User: The target is a helix-turn-helix domain-containing protein from Brevibacillus.

Target sequence: MNLLTLVKRAQNNDESAMVEIIERFEPKIRKSLKFTDIGVRDDIHQEIIFRMIKAVKSYKLPKKSN

Starting antibody Fv, numbered sequentially along its heavy (HC) and light (LC) chains: VH: EVQLVESGGGLVQPGGSLRLSCAASGYTISRRLIHWVRQAPGKGLEWIGGINPTNRNTIFSPKFKGRFTISADTSKNTAYLQMNSLRAEDTAVYYCARSGYFPDFIYWGQGTLVTVSS VL: DIQMTQSPSSLSASVGDRVTITCRASSSVDFFRLHWYQQKPGKAPKLLIYSTRILASGVPSRFSGSRSGTDFTLTISSLQPEDFATYYCQQGEEGDTPVTFGQGTKVEIK

Structure prediction before any mutation:
């Protein structure tokens, strides 16, 4: 399923779609935190997830004019 | 590294008062709420309240409103739980915890034991 | 205020068993604001799962969470010796709504 379809579903309160979006980005998030101090890594990870959920909810889906 | 350390627990007589401290390190307490949670021996977790250290606003469980107060001193990176008119049923381990973003309790202190005994 | 009722209060299980713990909310709780904790004797609680399904750092994949309506479920797919503990759910809201915990579920060795 492509990312835009998942975003549309997540914006309509489909919890599984939101989780799939998070899971698709999880490896990249973990990689970006690789050299972050272990003592704050979880806090930063949660902030990224929280901001991702907000961004998905507010994303304006592209529309094509006729 | 985020660490929370509670102190100030001990033995106190019924009707007494006690102030617990929650010293934070690796994190400035003004960023997220600090909460107090207690656990009586053999019992479950019981939320007491929390504080926004920036504006000093508090939220309390209705059970504890009036006898307990929560404060913070950002210059000492420390939150406090003031307990008054203590009773035997207040005997518990008292934890401080820092909220995460959902708001879950992502960081916990080790707890400090308060024993209220005649 | 939202009450969280856990079931069962305790259970006995063997290593390798599938374990399911349910937390029922007295009213609607946002999917992202229900969390699970593990607590071993003499230790502080440890965040296990936040936002219903997201594993905290270092938590093994045998732990999972789900929701059906007002029922939230923690599942351990194959119980390990280190999983014998007490588990709590917790709901939290931004703003003025009080935080509440479930009463706990003790998982014991059979």
């Amino acid at each position: 399923m492509n990312l835009l379809t998942l975003v549309k579903r997540a914006q309509n309160n489909d919890e599984s779609a939101m989780v799939e979006i998070i899971e698709r980005f999880e490896p990249k998030i973990r990689k970006s935190l690789k050299f972050t101090d272990i003592g704050v890594r979880d806090d930063i990870h949660q902030e990224i997830i929280f901001r991702m959920i907000k961004a998905v909810k507010s994303y304006k889906l592209p529309k094509k004019s006729n | 590294e985020v660490q929370l350390v509670e102190s100030g627990g001990g033995l106190v007589q019924p009707g007494g008062s006690l102030r617990l401290s929650c010293a934070a390190s690796g994190y400035t307490i003004s960023r997220r709420l600090i909460h107090w949670v207690r656990q009586a021996p053999g019992k479950g977790l019981e939320w007491i309240g929390g504080i926004n250290p920036t504006n000093r606003n508090t939220i309390f469980s209705p059970k504890f409103k009036g006898r307990f107060t929560i404060s913070a001193d950002t210059s000492k990176n420390t939150a406090y739980l003031q307990m008054n008119s203590l009773r035997a049923e207040d005997t518990a381990v008292y934890y401080c915890a820092r909220s995460g973003y959902f708001p879950d309790f992502i960081y916990w202190g080790q707890g400090t034991l308060v024993t209220v005994s005649s | 205020d939202i009450q969280m009722t856990q079931s069962p209060s305790s259970l006995s299980a063997s290593v390798g068993d599938r374990v399911t713990i349910t937390c029922r909310a007295s009213s609607s709780v946002d999917f992202f604001r229900l969390h699970w904790y593990q607590q071993k004797p003499g230790k502080a609680p440890k965040l296990l799962i936040y936002s219903t399904r997201i594993l905290a750092s270092g938590v093994p994949s045998r732990f999972s969470g789900s929701r059906s309506g007002t029922d939230f479920t923690l599942t351990i797919s194959s119980l390990q010796p280190e999983d014998f503990a007490t588990y709590y759910c917790q709901q939290g809201e931004e703003g003025d709504t009080p935080v509440t915990f479930g009463q706990g579920t003790k998982v014991e060795i059979k």

Advisor: All structures and effects described here are computed predictions, not measurements.

User: What does D to S at position 104 of the HC, in CDR-H3, do?

Advisor: It is predicted to be beneficial, and this variant becomes the incumbent. Both side chains hydrogen-bond to target Q46, but serine carries no charge, which may suit a helix bearing the acidic D42, D43 and E47.

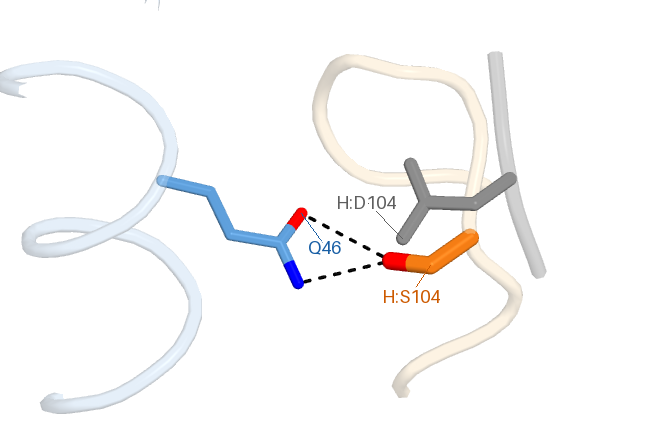
HC D to S at position 104 beside target Q46, with the old side chain gray, the new one orange and target residues blue. The close-ups each come from a single predicted structure, whose polar contacts are dashed; the description keeps to bonds found in a majority of the models.

User: And S to L at HC position 104?

Advisor: Expect a weaker binder than the incumbent. Leucine rests against target Q46 without serine's hydrogen bond, and HC Y101 loses its own contacts with Q46.

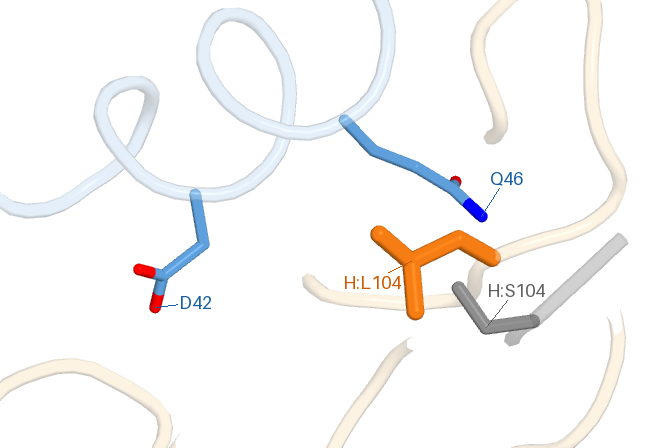
HC S to L at position 104, with target D42 and Q46.

User: What about S to P at the same position?

Advisor: Proline is predicted to be deleterious, so serine stays. It too trades the hydrogen bond to target Q46 for packing, suggesting that this site prefers an uncharged hydrogen-bonding partner.

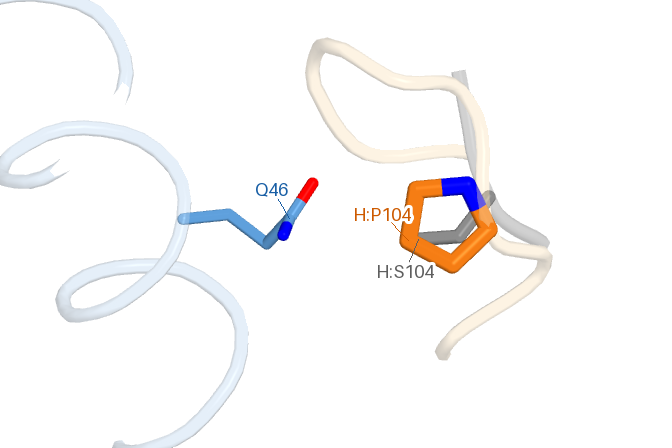
HC S to P at position 104, with target Q46.

User: How about R to Y at HC position 98, in CDR-H3, with F to Y at LC position 32, in CDR-L1?

Advisor: This variant is expected to bind much more weakly. At HC 98, a salt bridge to target D43 becomes a hydrogen bond with packing. LC F32 touches target M18, V19, I22, I49 and I53, whereas the more polar tyrosine keeps only I53. Either substitution could be responsible.

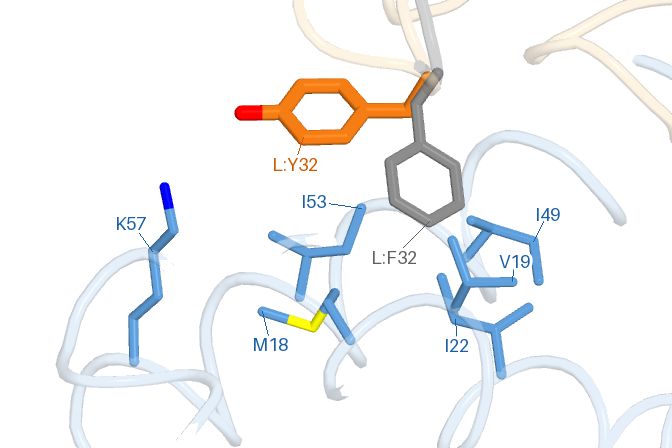
LC F to Y at position 32, with target M18, V19, I22, I49 and I53.

User: What happens with Y to D at position 50, in the LC framework?

Advisor: It is predicted to be strongly deleterious. Tyrosine lies against target D42, H45 and Q46 and hydrogen-bonds to H45. The variant cannot be placed reliably on the target, so lost packing and repulsion from D42 are only possible explanations.

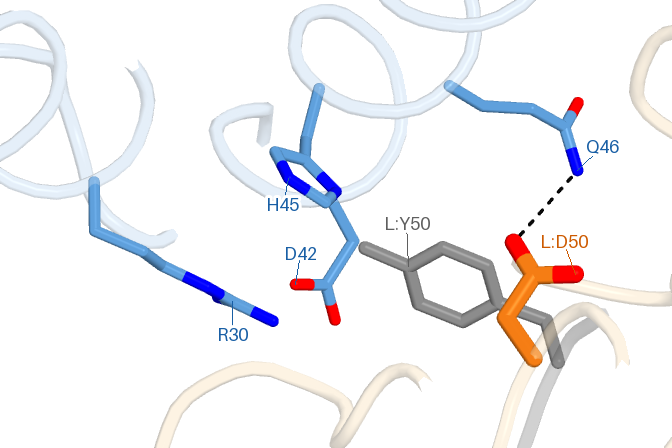
LC Y to D at position 50, with target R30, D42, H45 and Q46.

User: And I to A at HC position 106, in CDR-H3?

Advisor: Weaker binding is predicted. Isoleucine covers target D42, D43 and Q46, while alanine makes no lasting contact, probably because it is too short.

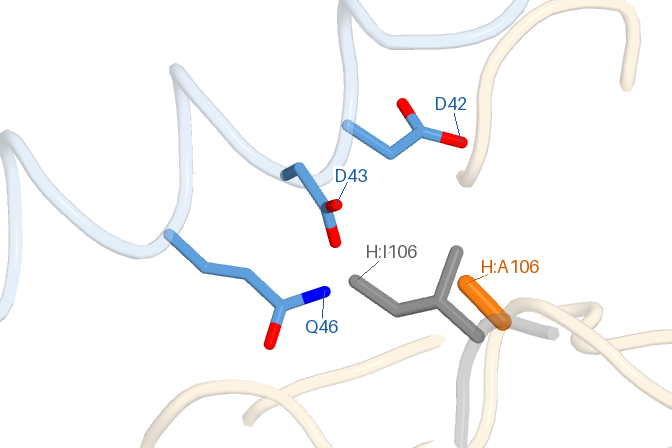
HC I to A at position 106, with target D42, D43 and Q46.

User: What about Y to I at LC position 50?

Advisor: A much weaker binder is expected. Isoleucine only grazes target Q46 and gives up D42 and H45, hydrogen bond included. Hydrophobicity alone apparently cannot replace tyrosine's long ring and hydroxyl.

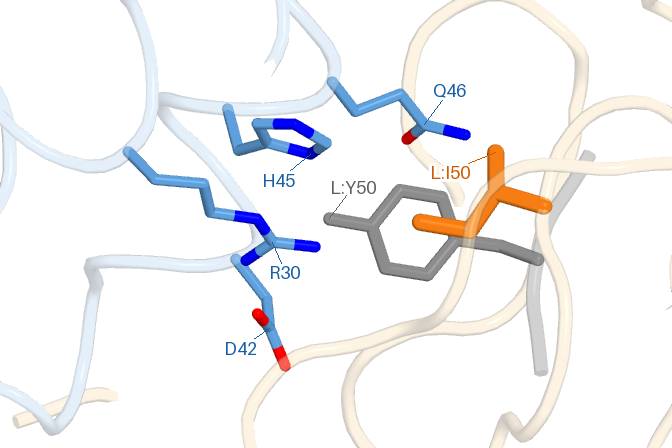
LC Y to I at position 50, with target R30, D42, H45 and Q46.

User: Suppose HC CDR-H3 takes both Y to K at position 101 and S to H at position 104?

Advisor: The pair is predicted to be highly deleterious. HC Y101 lies against target Q46, E47 and F50, with a backbone hydrogen bond to Q46, but lysine merely brushes E47. Histidine hardly meets Q46, losing serine's hydrogen bond. The binder also shifts, and HC F102 leaves target I49 and I53. Neither substitution can be blamed separately.

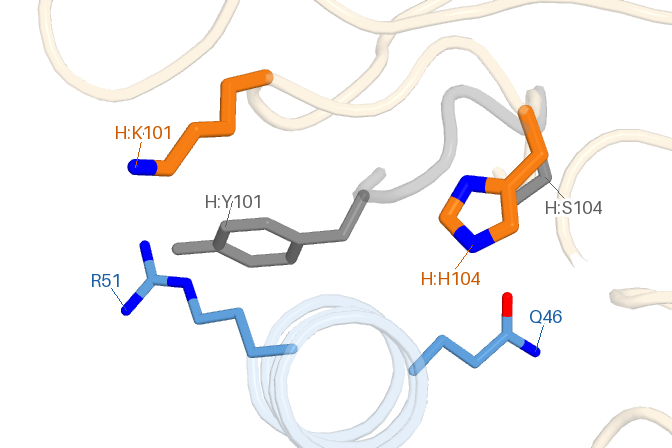
HC Y to K at position 101 and S to H at position 104, with target Q46 and R51 and the old binder overlaid on the new pose.

User: What does T to G at LC position 97, in CDR-L3, do?

Advisor: This variant is expected to be a stronger binder and becomes the incumbent. Neither residue steadily touches the target, so the contacts do not explain the gain.

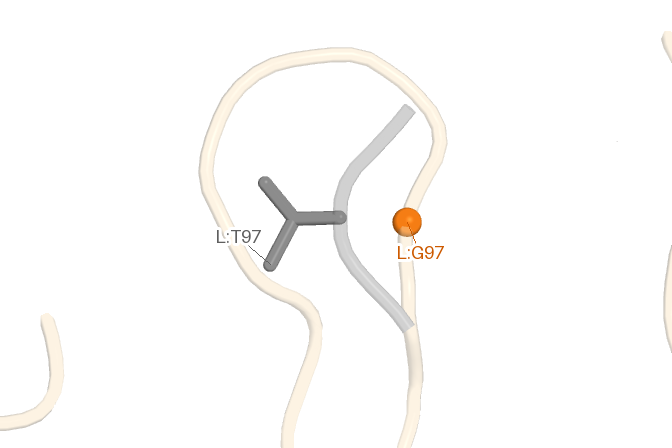
LC T to G at position 97, with the old binder overlaid on the new pose.

User: And Y to E at LC position 50?

Advisor: Glutamate is predicted to be severely deleterious. No trustworthy pose emerges to show what replaces tyrosine's contacts with target D42, H45 and Q46. Since uncharged isoleucine also fares badly, losing tyrosine seems a better common explanation than charge alone.

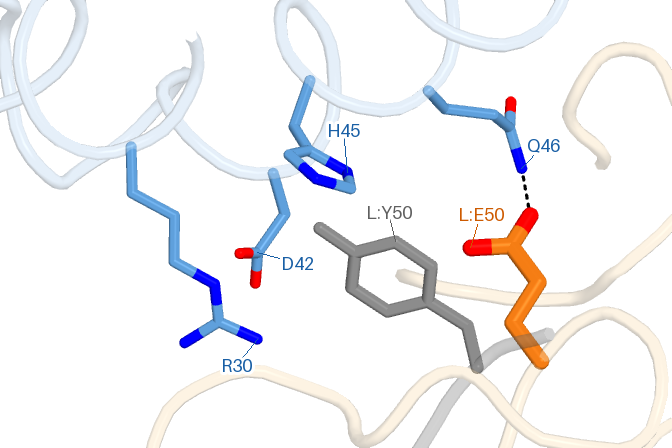
LC Y to E at position 50, with target R30, D42, H45 and Q46.

User: How does G to L at HC position 100, in CDR-H3, fare?

Advisor: Binding is expected to be far weaker. Glycine skims target D43 and Q46. Leucine presses on Q46, but HC Y101 loses its backbone hydrogen bond there and HC I106 loses target D43. The added bulk may distort the loop.

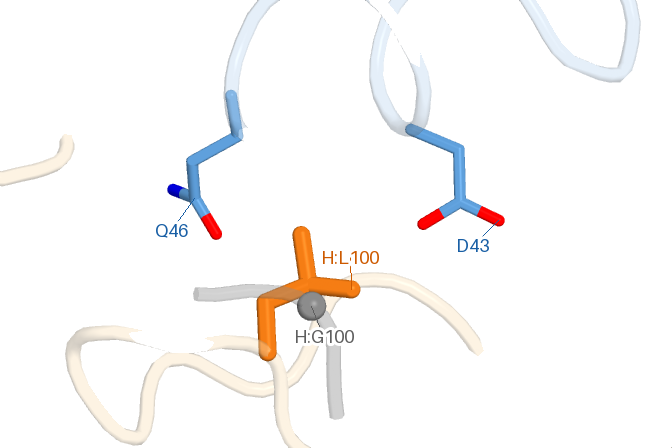
HC G to L at position 100, with target D43 and Q46.

User: What about A to T at LC position 56, in CDR-L2?

Advisor: It is predicted to be neutral, so alanine stays. The larger threonine makes fuller contact with target D42, without evident benefit.

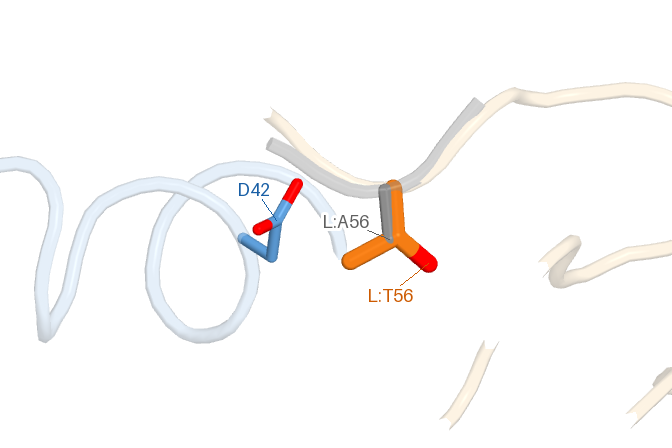
LC A to T at position 56, with target D42.

User: And in the LC, D to S at position 30, in CDR-L1, with S to T at position 57, in CDR-L2?

Advisor: Together they are predicted to be beneficial, and both join the incumbent. LC D30 puts a negative charge near target E15, whereas serine hydrogen-bonds to it. LC T57 preserves serine's packing against target I38 and its backbone and side-chain hydrogen bonds to D42. Relieved repulsion is plausible, but no variant isolates either substitution.

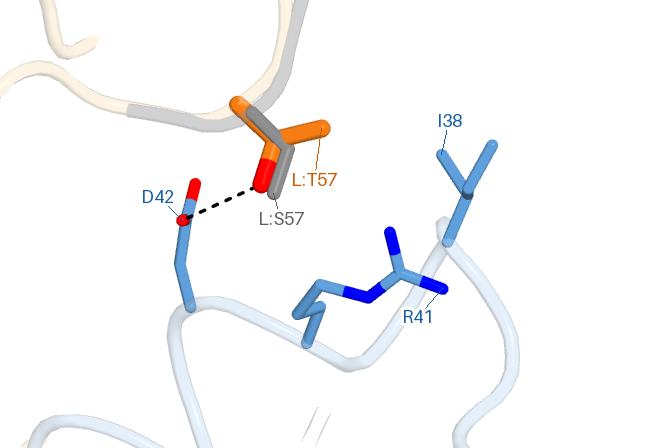
LC S to T at position 57, with target I38, R41 and D42.

User: What of R to E at HC position 31, in CDR-H1, with R to S at LC position 53, in CDR-L2?

Advisor: Predicted binding is about the same, and the incumbent stands. Neither residue at HC 31 holds a target contact. LC 53 loses its salt bridge to target E23, while LC L55 gains a backbone hydrogen bond to target R30, perhaps compensating.

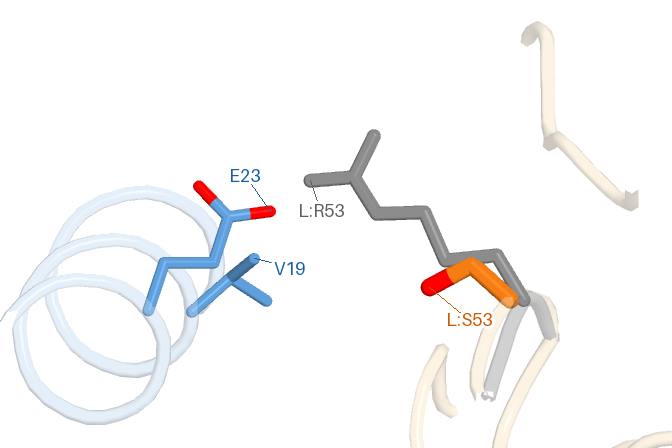
LC R to S at position 53, with target V19 and E23.

User: How about F to Q at HC position 102, in CDR-H3?

Advisor: This is expected to be a weaker binder. Phenylalanine sits on target I49, F50 and I53, a hydrophobic patch that polar glutamine only skims and probably suits poorly. HC Y101 also loses its hold on target Q46.

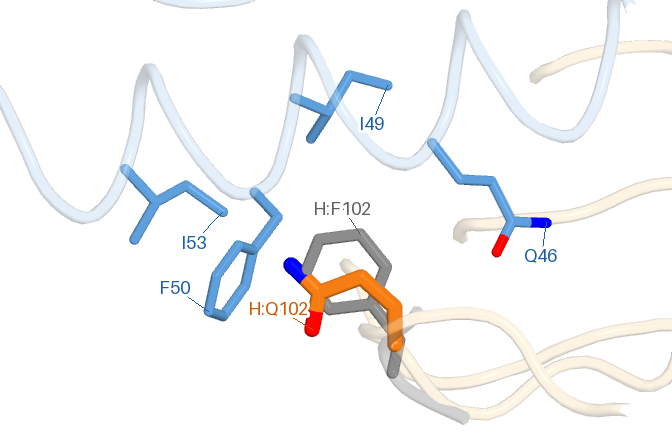
HC F to Q at position 102, with target Q46, I49, F50 and I53.

User: And Y to F at HC position 107, in CDR-H3?

Advisor: The prediction is neutral, so tyrosine remains. Removing the hydroxyl costs a hydrogen bond to the backbone of target G39, but the ring still meets D43 and adds V40. The hydroxyl appears dispensable.

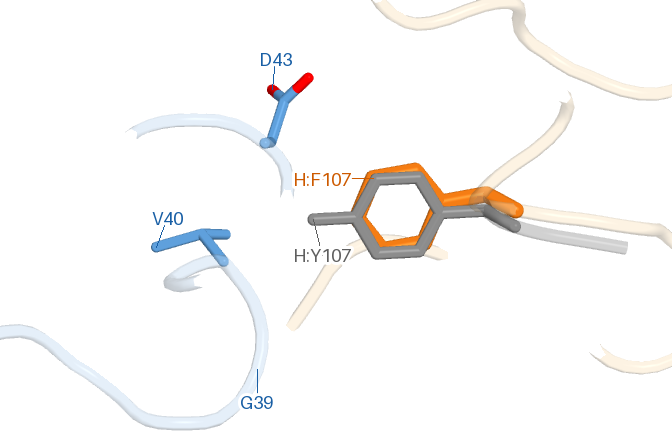
HC Y to F at position 107, with target G39, V40 and D43.

User: What does Y to L at HC position 101 do?

Advisor: It is predicted to be neutral and is not carried forward. Leucine retains the packing against target Q46, E47 and F50 and the backbone hydrogen bond to Q46, suggesting that a ring is unnecessary. Elsewhere, HC R32 gains a salt bridge to target E47, and HC I106 loses target Q46.

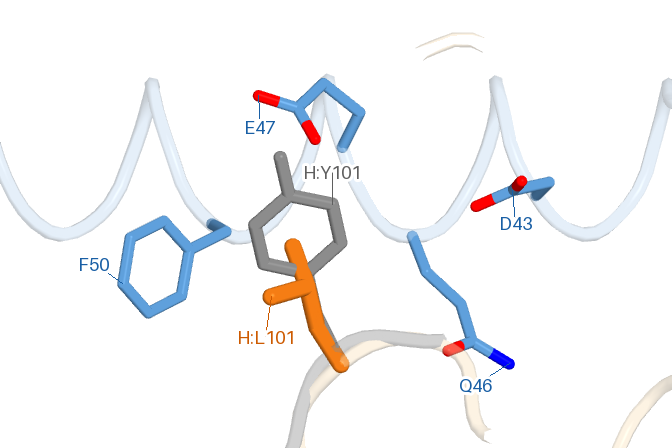
HC Y to L at position 101, with target D43, Q46, E47 and F50.

User: Which design is best overall, and what does this target want?

Advisor: The incumbent combines D to S at HC position 104 with three LC substitutions: D to S at position 30, S to T at position 57 and T to G at position 97. It is expected to be a much stronger binder than the starting design, and its interface is predicted with confidence.

Its sequence: VH: EVQLVESGGGLVQPGGSLRLSCAASGYTISRRLIHWVRQAPGKGLEWIGGINPTNRNTIFSPKFKGRFTISADTSKNTAYLQMNSLRAEDTAVYYCARSGYFPSFIYWGQGTLVTVSS VL: DIQMTQSPSSLSASVGDRVTITCRASSSVSFFRLHWYQQKPGKAPKLLIYSTRILATGVPSRFSGSRSGTDFTLTISSLQPEDFATYYCQQGEEGDGPVTFGQGTKVEIK

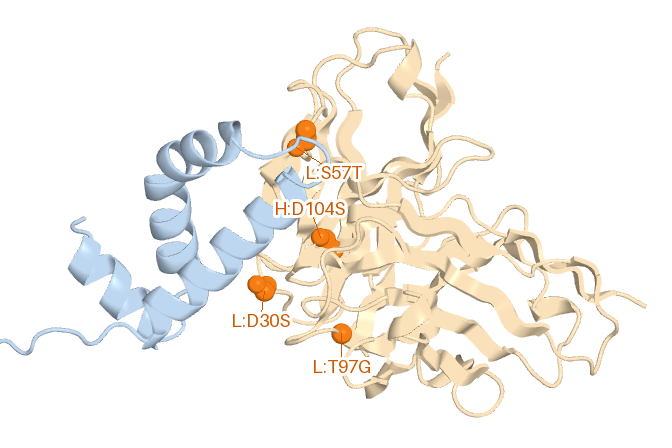
The final complex, with the target pale blue, the binder pale orange and side chains that differ from the start as orange spheres.

The predictions favor a close fit around target Q46: a small, uncharged hydrogen-bonding residue at HC 104, glycine at HC 100, isoleucine's bulk at HC 106 and tyrosine at LC 50. They favor hydrophobic rings at HC 102 and probably LC 32 against the target's nonpolar patch around I49 and I53. HC 101 accepts tyrosine or leucine, and HC 107 tyrosine or phenylalanine.

The target's acidic residues appear to suit positive or hydrogen-bonding partners: HC R98 for D43, LC T57 for D42, and LC S30 and R67 for E15, although none of these positions is varied alone.

The predictions discourage acidic side chains near that acidic surface, replacing LC Y50, crowding HC 100, and trading hydrogen bonds to target Q46 for extra packing.